# Reshaping a nanobody against a Bradyrhizobium DUF4440 protein

The target was a DUF4440 domain-containing protein from Bradyrhizobium, possibly a single domain of it, and the binder was a 119-residue nanobody.

Target sequence: MTVEPLPTASAGVVEFFRDWLETFAGYVREVDYASARPLFHPDVLAFGTHNDVIPGLDQWVTTQWDNVWPKTTGFRFVLDQTSVLASSDGSMATVIAPWTSTGYHPDDSAFPRPGRATMIFSRNGDGWLCVHSHMSLNRGVPQASHANRPVKAR

Starting nanobody: EVQLLESGGGLVQPGGSLRLSCAASGRVPIIKAMAWFRQAPGKERELVSEIRNNSEIKYADSVKGRFTISRDNSKNTLYLQMNSLKPEDTAVYYCNAEVRILDDSIDYWGQGTLVTVSS

The two are predicted to dock like this:
Amino acid sequence: MTVEPLPTASAGVVEFFRDWLETFAGYVREVDYASARPLFHPDVLAFGTHNDVIPGLDQWVTTQWDNVWPKTTGFRFVLDQTSVLASSDGSMATVIAPWTSTGYHPDDSAFPRPGRATMIFSRNGDGWLCVHSHMSLNRGVPQASHANRPVKAR
Amino acid sequence: EVQLLESGGGLVQPGGSLRLSCAASGRVPIIKAMAWFRQAPGKERELVSEIRNNSEIKYADSVKGRFTISRDNSKNTLYLQMNSLKPEDTAVYYCNAEVRILDDSIDYWGQGTLVTVSS
């Protein structure tokens, strides 16, 4: 029995998603929801804080982005450790990426806040839309963070 | 396709300030970098400053400490704050955007805005 290799995306698709990740991380660091929204399907499915699936981008913004982006700093993906898988027909891609950020205790002292992401994309015309996002913290990282940065654009 | 429109150029005294704007329009899913270039009469076009999608910023040595690049993604607009202007800053300033389109990168250029620094 022969196991096929992982369906690693082509070099061009990998470079596209590296640029996508850099762009998205920039919007997170700026707390710029308005610029980030077009990267996602409006009906995107995300995991939330209560183990329920969060259906839709608007709900995901109010239930999770509001509680994370303004309360942390320095969000970046670890591109050297990022993998991109693609379906054989090129209609779907999965991005598997660790990330780092900085969290803050109530007394404003900083702590490392690393995690990882699995994001799923569907082709949409000439590009890609994220249709699922699952982000989790590394083990032992405090869930709460207490920075208070303004939302730059909603 | 991306269209870039510069504004904010003009005549200013040495030591003065100007703020250039570059509004980007069109369907642009991923911009890898935006930049300001300038070209003085009889000289080659040169990079003034660049801001990348990973937030890295570069400045030409001749403008460091005097010029500040920034971007407002909500307005899809690039800015260049130019302080302590000198006669040698006189040039046509061009906005540039490097855009990711699937497997390719494409540069787009504005038409330019003239900055004249003179007594």

Numbering runs sequentially along each chain, without an antibody scheme. The site was largely helical, with the target's aromatic F16 and W20 lying beside its acidic D19 and E22. The binder's CDR1 placed I30 against the aromatic patch, CDR2 supplied hydrogen bonds, and CDR3 paired R100 with target D19. All structures and binding changes described here came from computation, and none was measured at the bench.

Each step mutated the parent sequence, meaning the best design up to that point.

## CDR2 against the helical face

The first step made N53R. Binder N53 had hydrogen-bonded to target T23 and the backbone of D19 while resting against E22. Computed against the parent sequence, the mutation was strongly negative for binding and was dropped. The variant could not be placed reliably, perhaps because arginine was too long for a spot suited to a short amide.

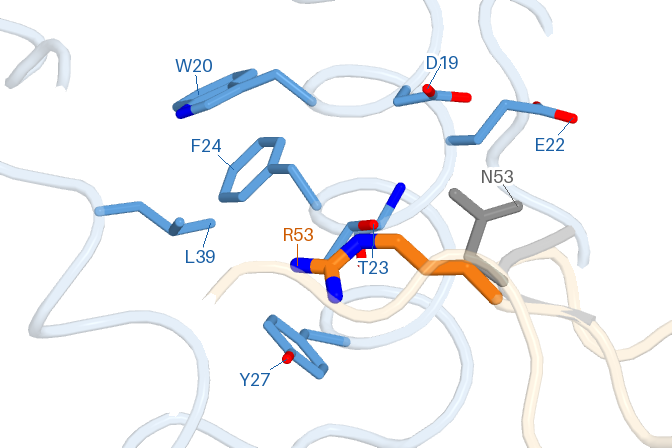
N53R laid onto the parent's pose, with the old side chain gray, the new one orange and target residues, including D19, E22 and T23, blue. In every panel, a dashed line is a polar contact in that particular model; the text goes by what most predictions agree on, which may be fewer bonds.

N53Y replaced the same asparagine, and its hydrogen bonds, with an aromatic ring. Modelled with the target, this variant seemed a far weaker binder, so N53 stayed. Again no dependable pose emerged, consistent with little tolerance for bulk here.

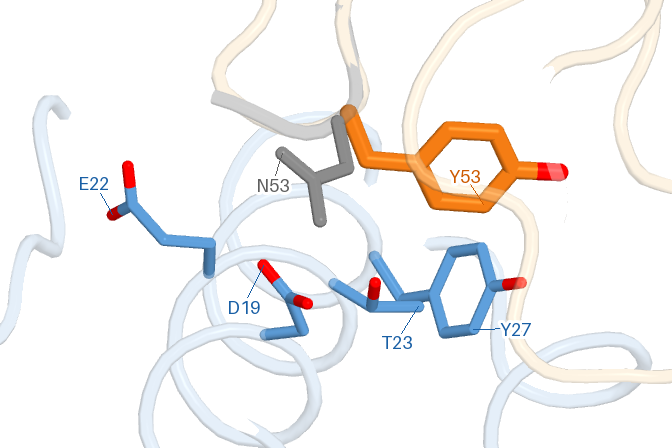
N53Y overlaid on the parent's pose, beside target D19, E22, T23 and Y27.

## CDR3 and its neighbouring loops

D104S changed a CDR3 aspartate that had no lasting contact with the target. With it in place, the binder was predicted to outbind the parent sequence, and the mutation was carried forward. Serine made no steady contact either. Removing a negative charge near an acidic site may have helped, but the contacts offered no explanation.

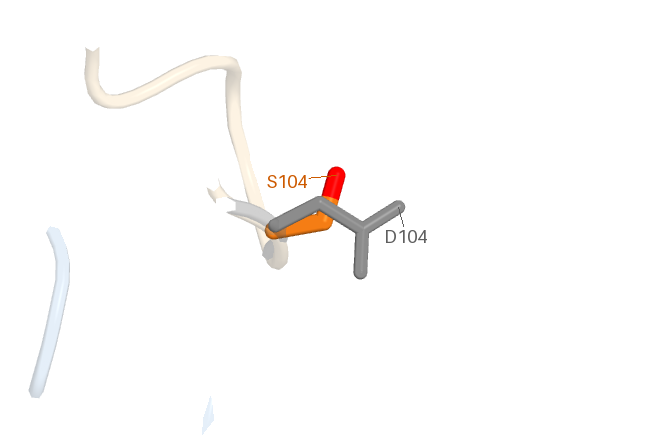
D104S, with no target residue near enough to draw.

The next step combined P29L/A33S/I101R/L102I. Binder P29 had grazed target T23, Y27 and L39, binder A33 and I101 had no stable partners, and binder L102 had leaned on target D126. The predicted outcome for engagement of the target was an improvement, and all four mutations entered the parent sequence.

The new I102 nestled against target F16, R123, G127 and W128. Binder L29 and R101 made only glancing contacts, and S33 made no steady ones. Elsewhere, binder N53 gained a hydrogen bond to target D19 and lost the one to T23, while binder D103 loosened from target G12. A branched hydrophobic residue among aromatic rings was a plausible source of the gain, although no mutation was tested alone.

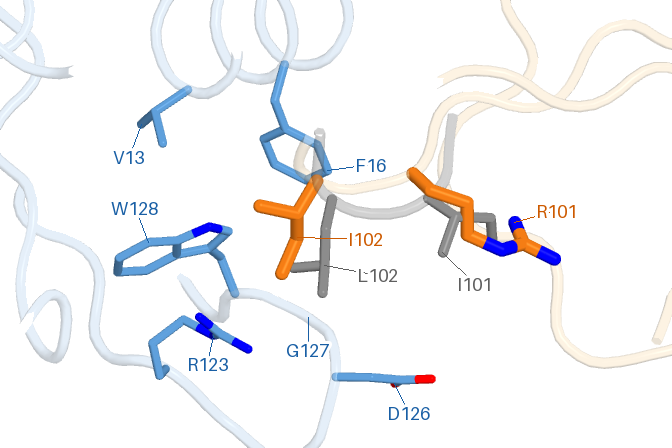
L102I and I101R, with target residues including F16, R123, G127 and W128.

I30P/N54Y/R100K/D103S altered all three loops. Binder I30 had covered target F16, D19, W20 and T23, and binder N54 had touched target E22 and made a backbone hydrogen bond to R76. Binder R100 had lain along target E15 and F16 with a salt bridge to D19, while binder D103 had brushed target G12. On evaluation, this variant was predicted to bind far more weakly and was discarded. It had no reliable pose. Proline may have distorted CDR1 and removed hydrophobic packing, but any of the four changes could have contributed.

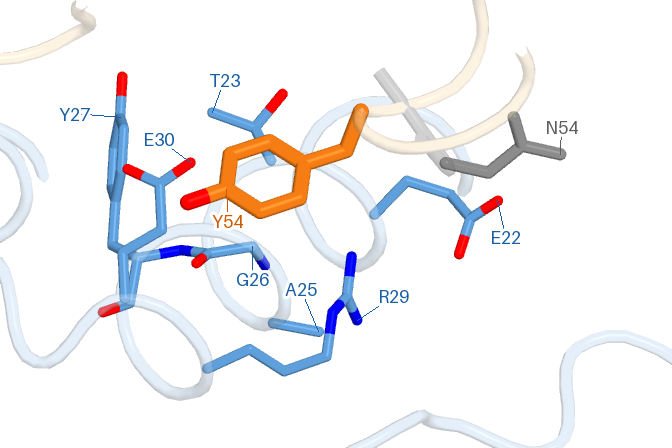
N54Y from the combined variant, laid onto the parent's pose near target E22, G26, R29 and E30.

## In and around CDR1 and CDR2

M34L changed a methionine at the end of CDR1 that had no steady target contact. The computed effect was positive for binding, and L34 joined the parent sequence. Leucine also stayed off the target, but the binder's framework N73 gained a hydrogen bond to target D32 and lost its packing against Y27, and binder N54 eased away from target E22. Position 34 usually faces a nanobody's core, so internal repacking may have adjusted the binding surface.

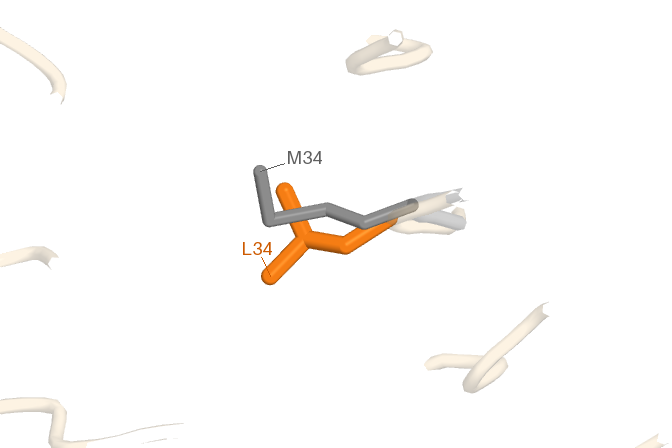
M34L, with no target residue within drawing distance.

N53P removed the binder amide that now hydrogen-bonded to target D19 and rested on E22. In the modelled complex, this variant seemed a much weaker binder, and it was rejected. Proline only skimmed target E22, T23, G26 and R29, and binder S55 lost its hydrogen bond to target R29. Proline is small but cannot donate a hydrogen bond, so the three replacements together suggested a need for both compactness and polarity.

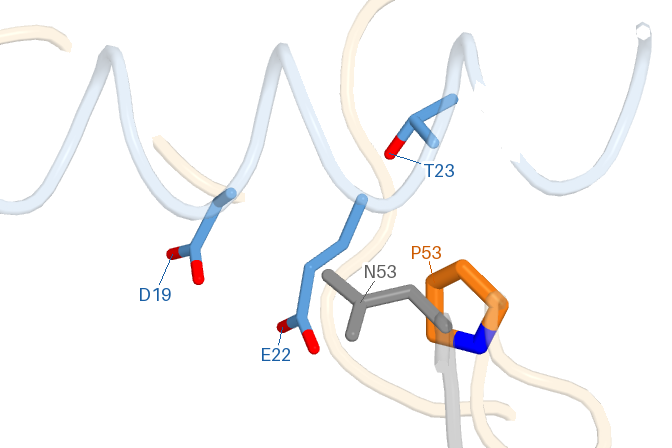
N53P beside target D19, E22 and T23.

E56S removed a CDR2 glutamate with no regular partner on the target. With serine in place, the binder was predicted to roughly match the parent sequence, which was retained. Serine found no partner either. Shedding negative charge therefore did not appear to be a general benefit.

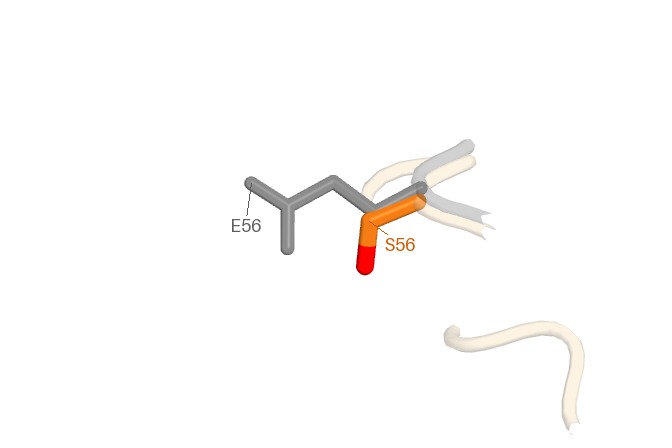
E56S, with no target residue close enough to show.

## CDR3 and the surface around target D19

S105V put a branched hydrophobic residue in place of a CDR3 serine that made no steady target contact. The predicted result was better engagement, and V105 was adopted. Valine had no steady contact of its own, but binder K32 gained a salt bridge to target D19. The benefit may have been indirect, with valine restricting the shapes available to the loop.

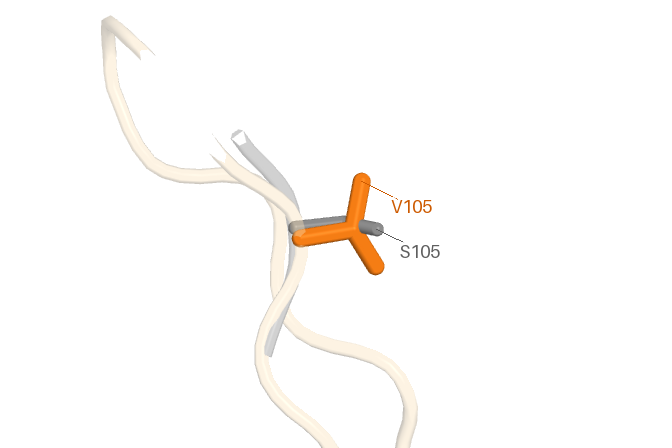
S105V, with no target residue in drawing range.

I102R introduced a charge where the binder's isoleucine sat against target R123, D126, G127 and W128. When evaluated, this binder was predicted to bind far more weakly than the parent sequence, so I102 stayed. Arginine kept only the packing against target R123, bringing two positive charges together, and binder L29 lost its contact with target P38. Repulsion and poorer packing probably outweighed any attraction to the nearby target D126.

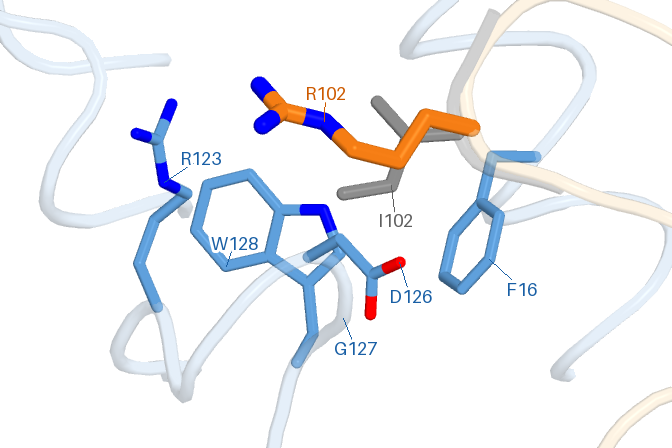
I102R among target F16, R123, D126, G127 and W128.

K32R exchanged the binder lysine that touched target D19 and formed a salt bridge with it. Computed against the parent sequence, the change was essentially flat for binding and was not kept. Arginine made the same contacts, suggesting that either positive side chain could serve.

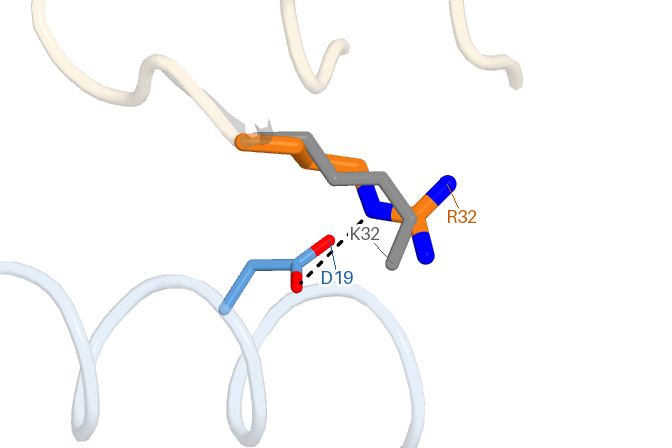
K32R next to target D19.

R100L replaced the binder arginine that stretched across target E15, F16 and D19 and paired with the charge of D19. The modelled variant seemed a far weaker binder and was set aside. Leucine still touched target F16 and D19 but could not form the salt bridge. Binder I30 shifted its packing from target D19 to L39, and binder N53 traded its D19 side-chain bond and E22 contact for bonds to the target's D19 backbone and T23. Hydrophobic contact alone apparently could not replace charge pairing on this acidic stretch.

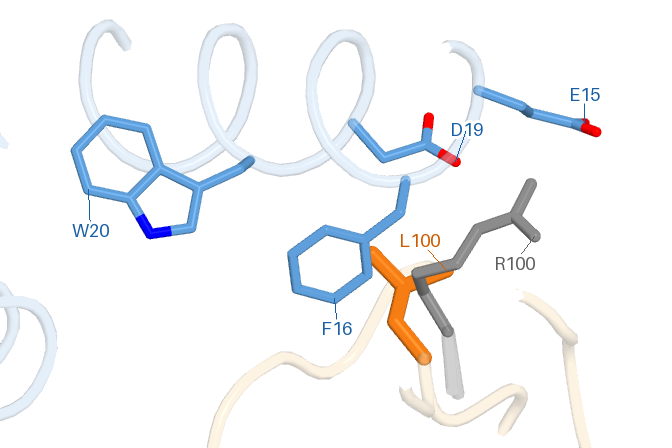
R100L with target E15, F16, D19 and W20.

## Side chains along CDR1 and CDR3

I31T made a CDR1 residue smaller and more polar where it had only brushed target T23. With threonine in place, the binder appeared in the prediction to equal the parent sequence, and I31 was retained. The same faint contact persisted, so this side chain probably contributed little.

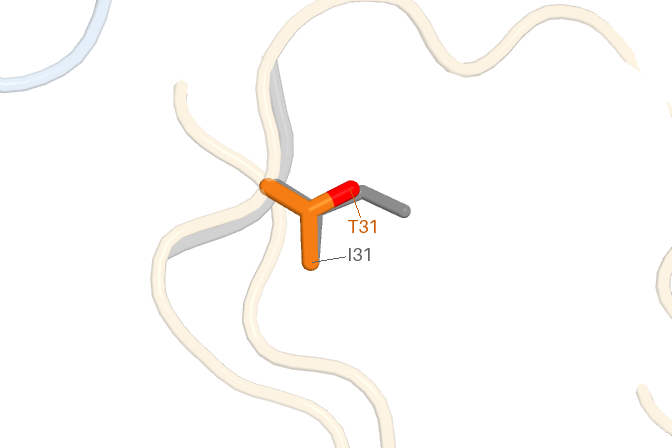
I31T, with no target residue near enough to be included.

I102G removed the binder side chain lodged against target R123, D126, G127 and W128. The predicted outcome was a large loss of engagement, and the mutation was dropped. Glycine merely grazed target G12 and F16, and binder N53 lost its hydrogen bond to target D19. New packing by binder N54 on target E22 and binder D103 on target G12 did not compensate. Together with I102R, this suggested that the position needed uncharged bulk, though extra loop flexibility may also have mattered.

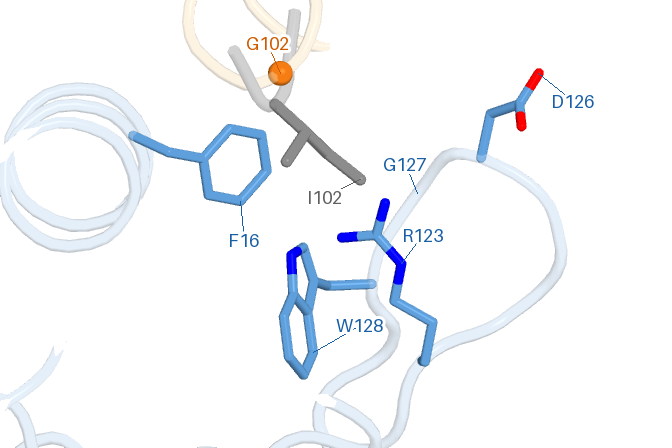
I102G beside target F16, R123, D126, G127 and W128.

R101L changed a binder arginine in light contact with target F16. On evaluation, the variant was expected to bind about as strongly as the parent sequence, which stayed unchanged. Leucine touched F16 just as lightly, implying that the charge at binder position 101 mattered far less than that at 100.

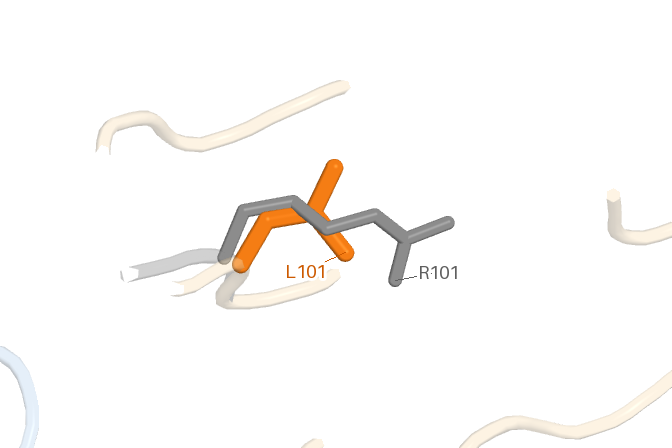
R101L near target F16.

## CDR2 beside target R29

N54T replaced the binder asparagine that made a backbone hydrogen bond to target R76. The computed effect on binding was about neutral, and N54 was kept. Threonine lay against target E22 and made a backbone hydrogen bond to R29 instead, apparently an even trade.

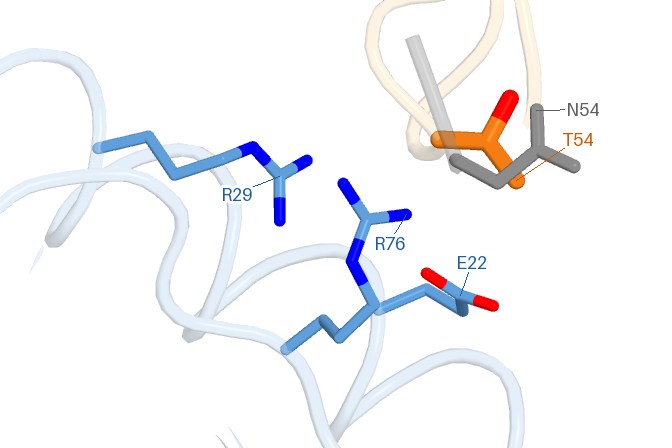
N54T with target E22, R29 and R76.

S55R lengthened the binder residue that hydrogen-bonded to target R29. Modelled in the complex, the variant seemed no different as a binder and was not adopted. Arginine rested on target G26 and formed a salt bridge with E30. The lost hydrogen bond and the cost of ordering a long side chain may have cancelled those gains.

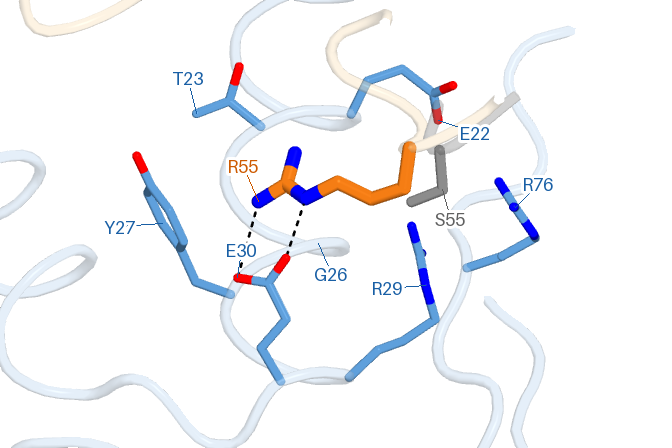
S55R among target residues including G26, R29 and E30.

## The interface as a whole

The best design was the parent sequence established by S105V, carrying P29L/A33S/M34L/I101R/L102I/D104S/S105V. It was predicted to bind far better than the starting nanobody, with a confidently modelled interface.

Final nanobody: EVQLLESGGGLVQPGGSLRLSCAASGRVLIIKSLAWFRQAPGKERELVSEIRNNSEIKYADSVKGRFTISRDNSKNTLYLQMNSLKPEDTAVYYCNAEVRRIDSVIDYWGQGTLVTVSS

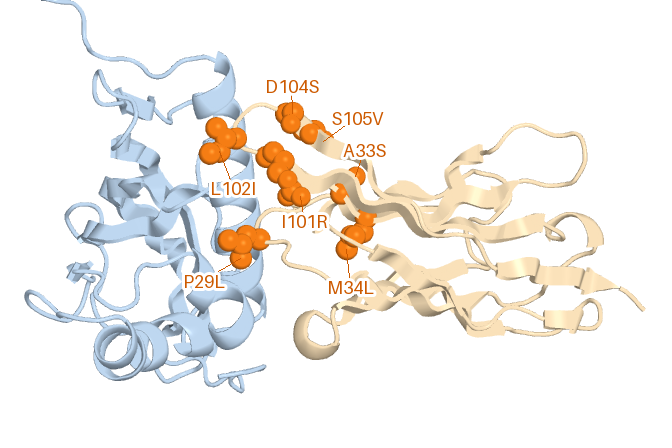
The final complex, with the target pale blue, the binder pale orange and side chains that differ from the start as orange spheres.

The predictions favored a binder that surrounded target D19 with positive and polar groups: arginine at 100, lysine or arginine at 32, and a compact, hydrogen-bonding asparagine at 53. They also favored aliphatic packing, with binder I102 against target R123, D126, G127 and W128. Binder I30 covered target F16 and W20, binder L29 met target P38, and binder N73 hydrogen-bonded to target E30 and D32, although none of these three was tested alone.

Binder positions 31, 54, 55, 56 and 101 tolerated the single substitutions tried, while L34, S104 and V105 improved predicted binding without steady target contact. The changes to avoid, according to the predictions, were bulky residues or proline at binder position 53, loss of the salt bridge at 100, and either a positive charge or a missing side chain at 102.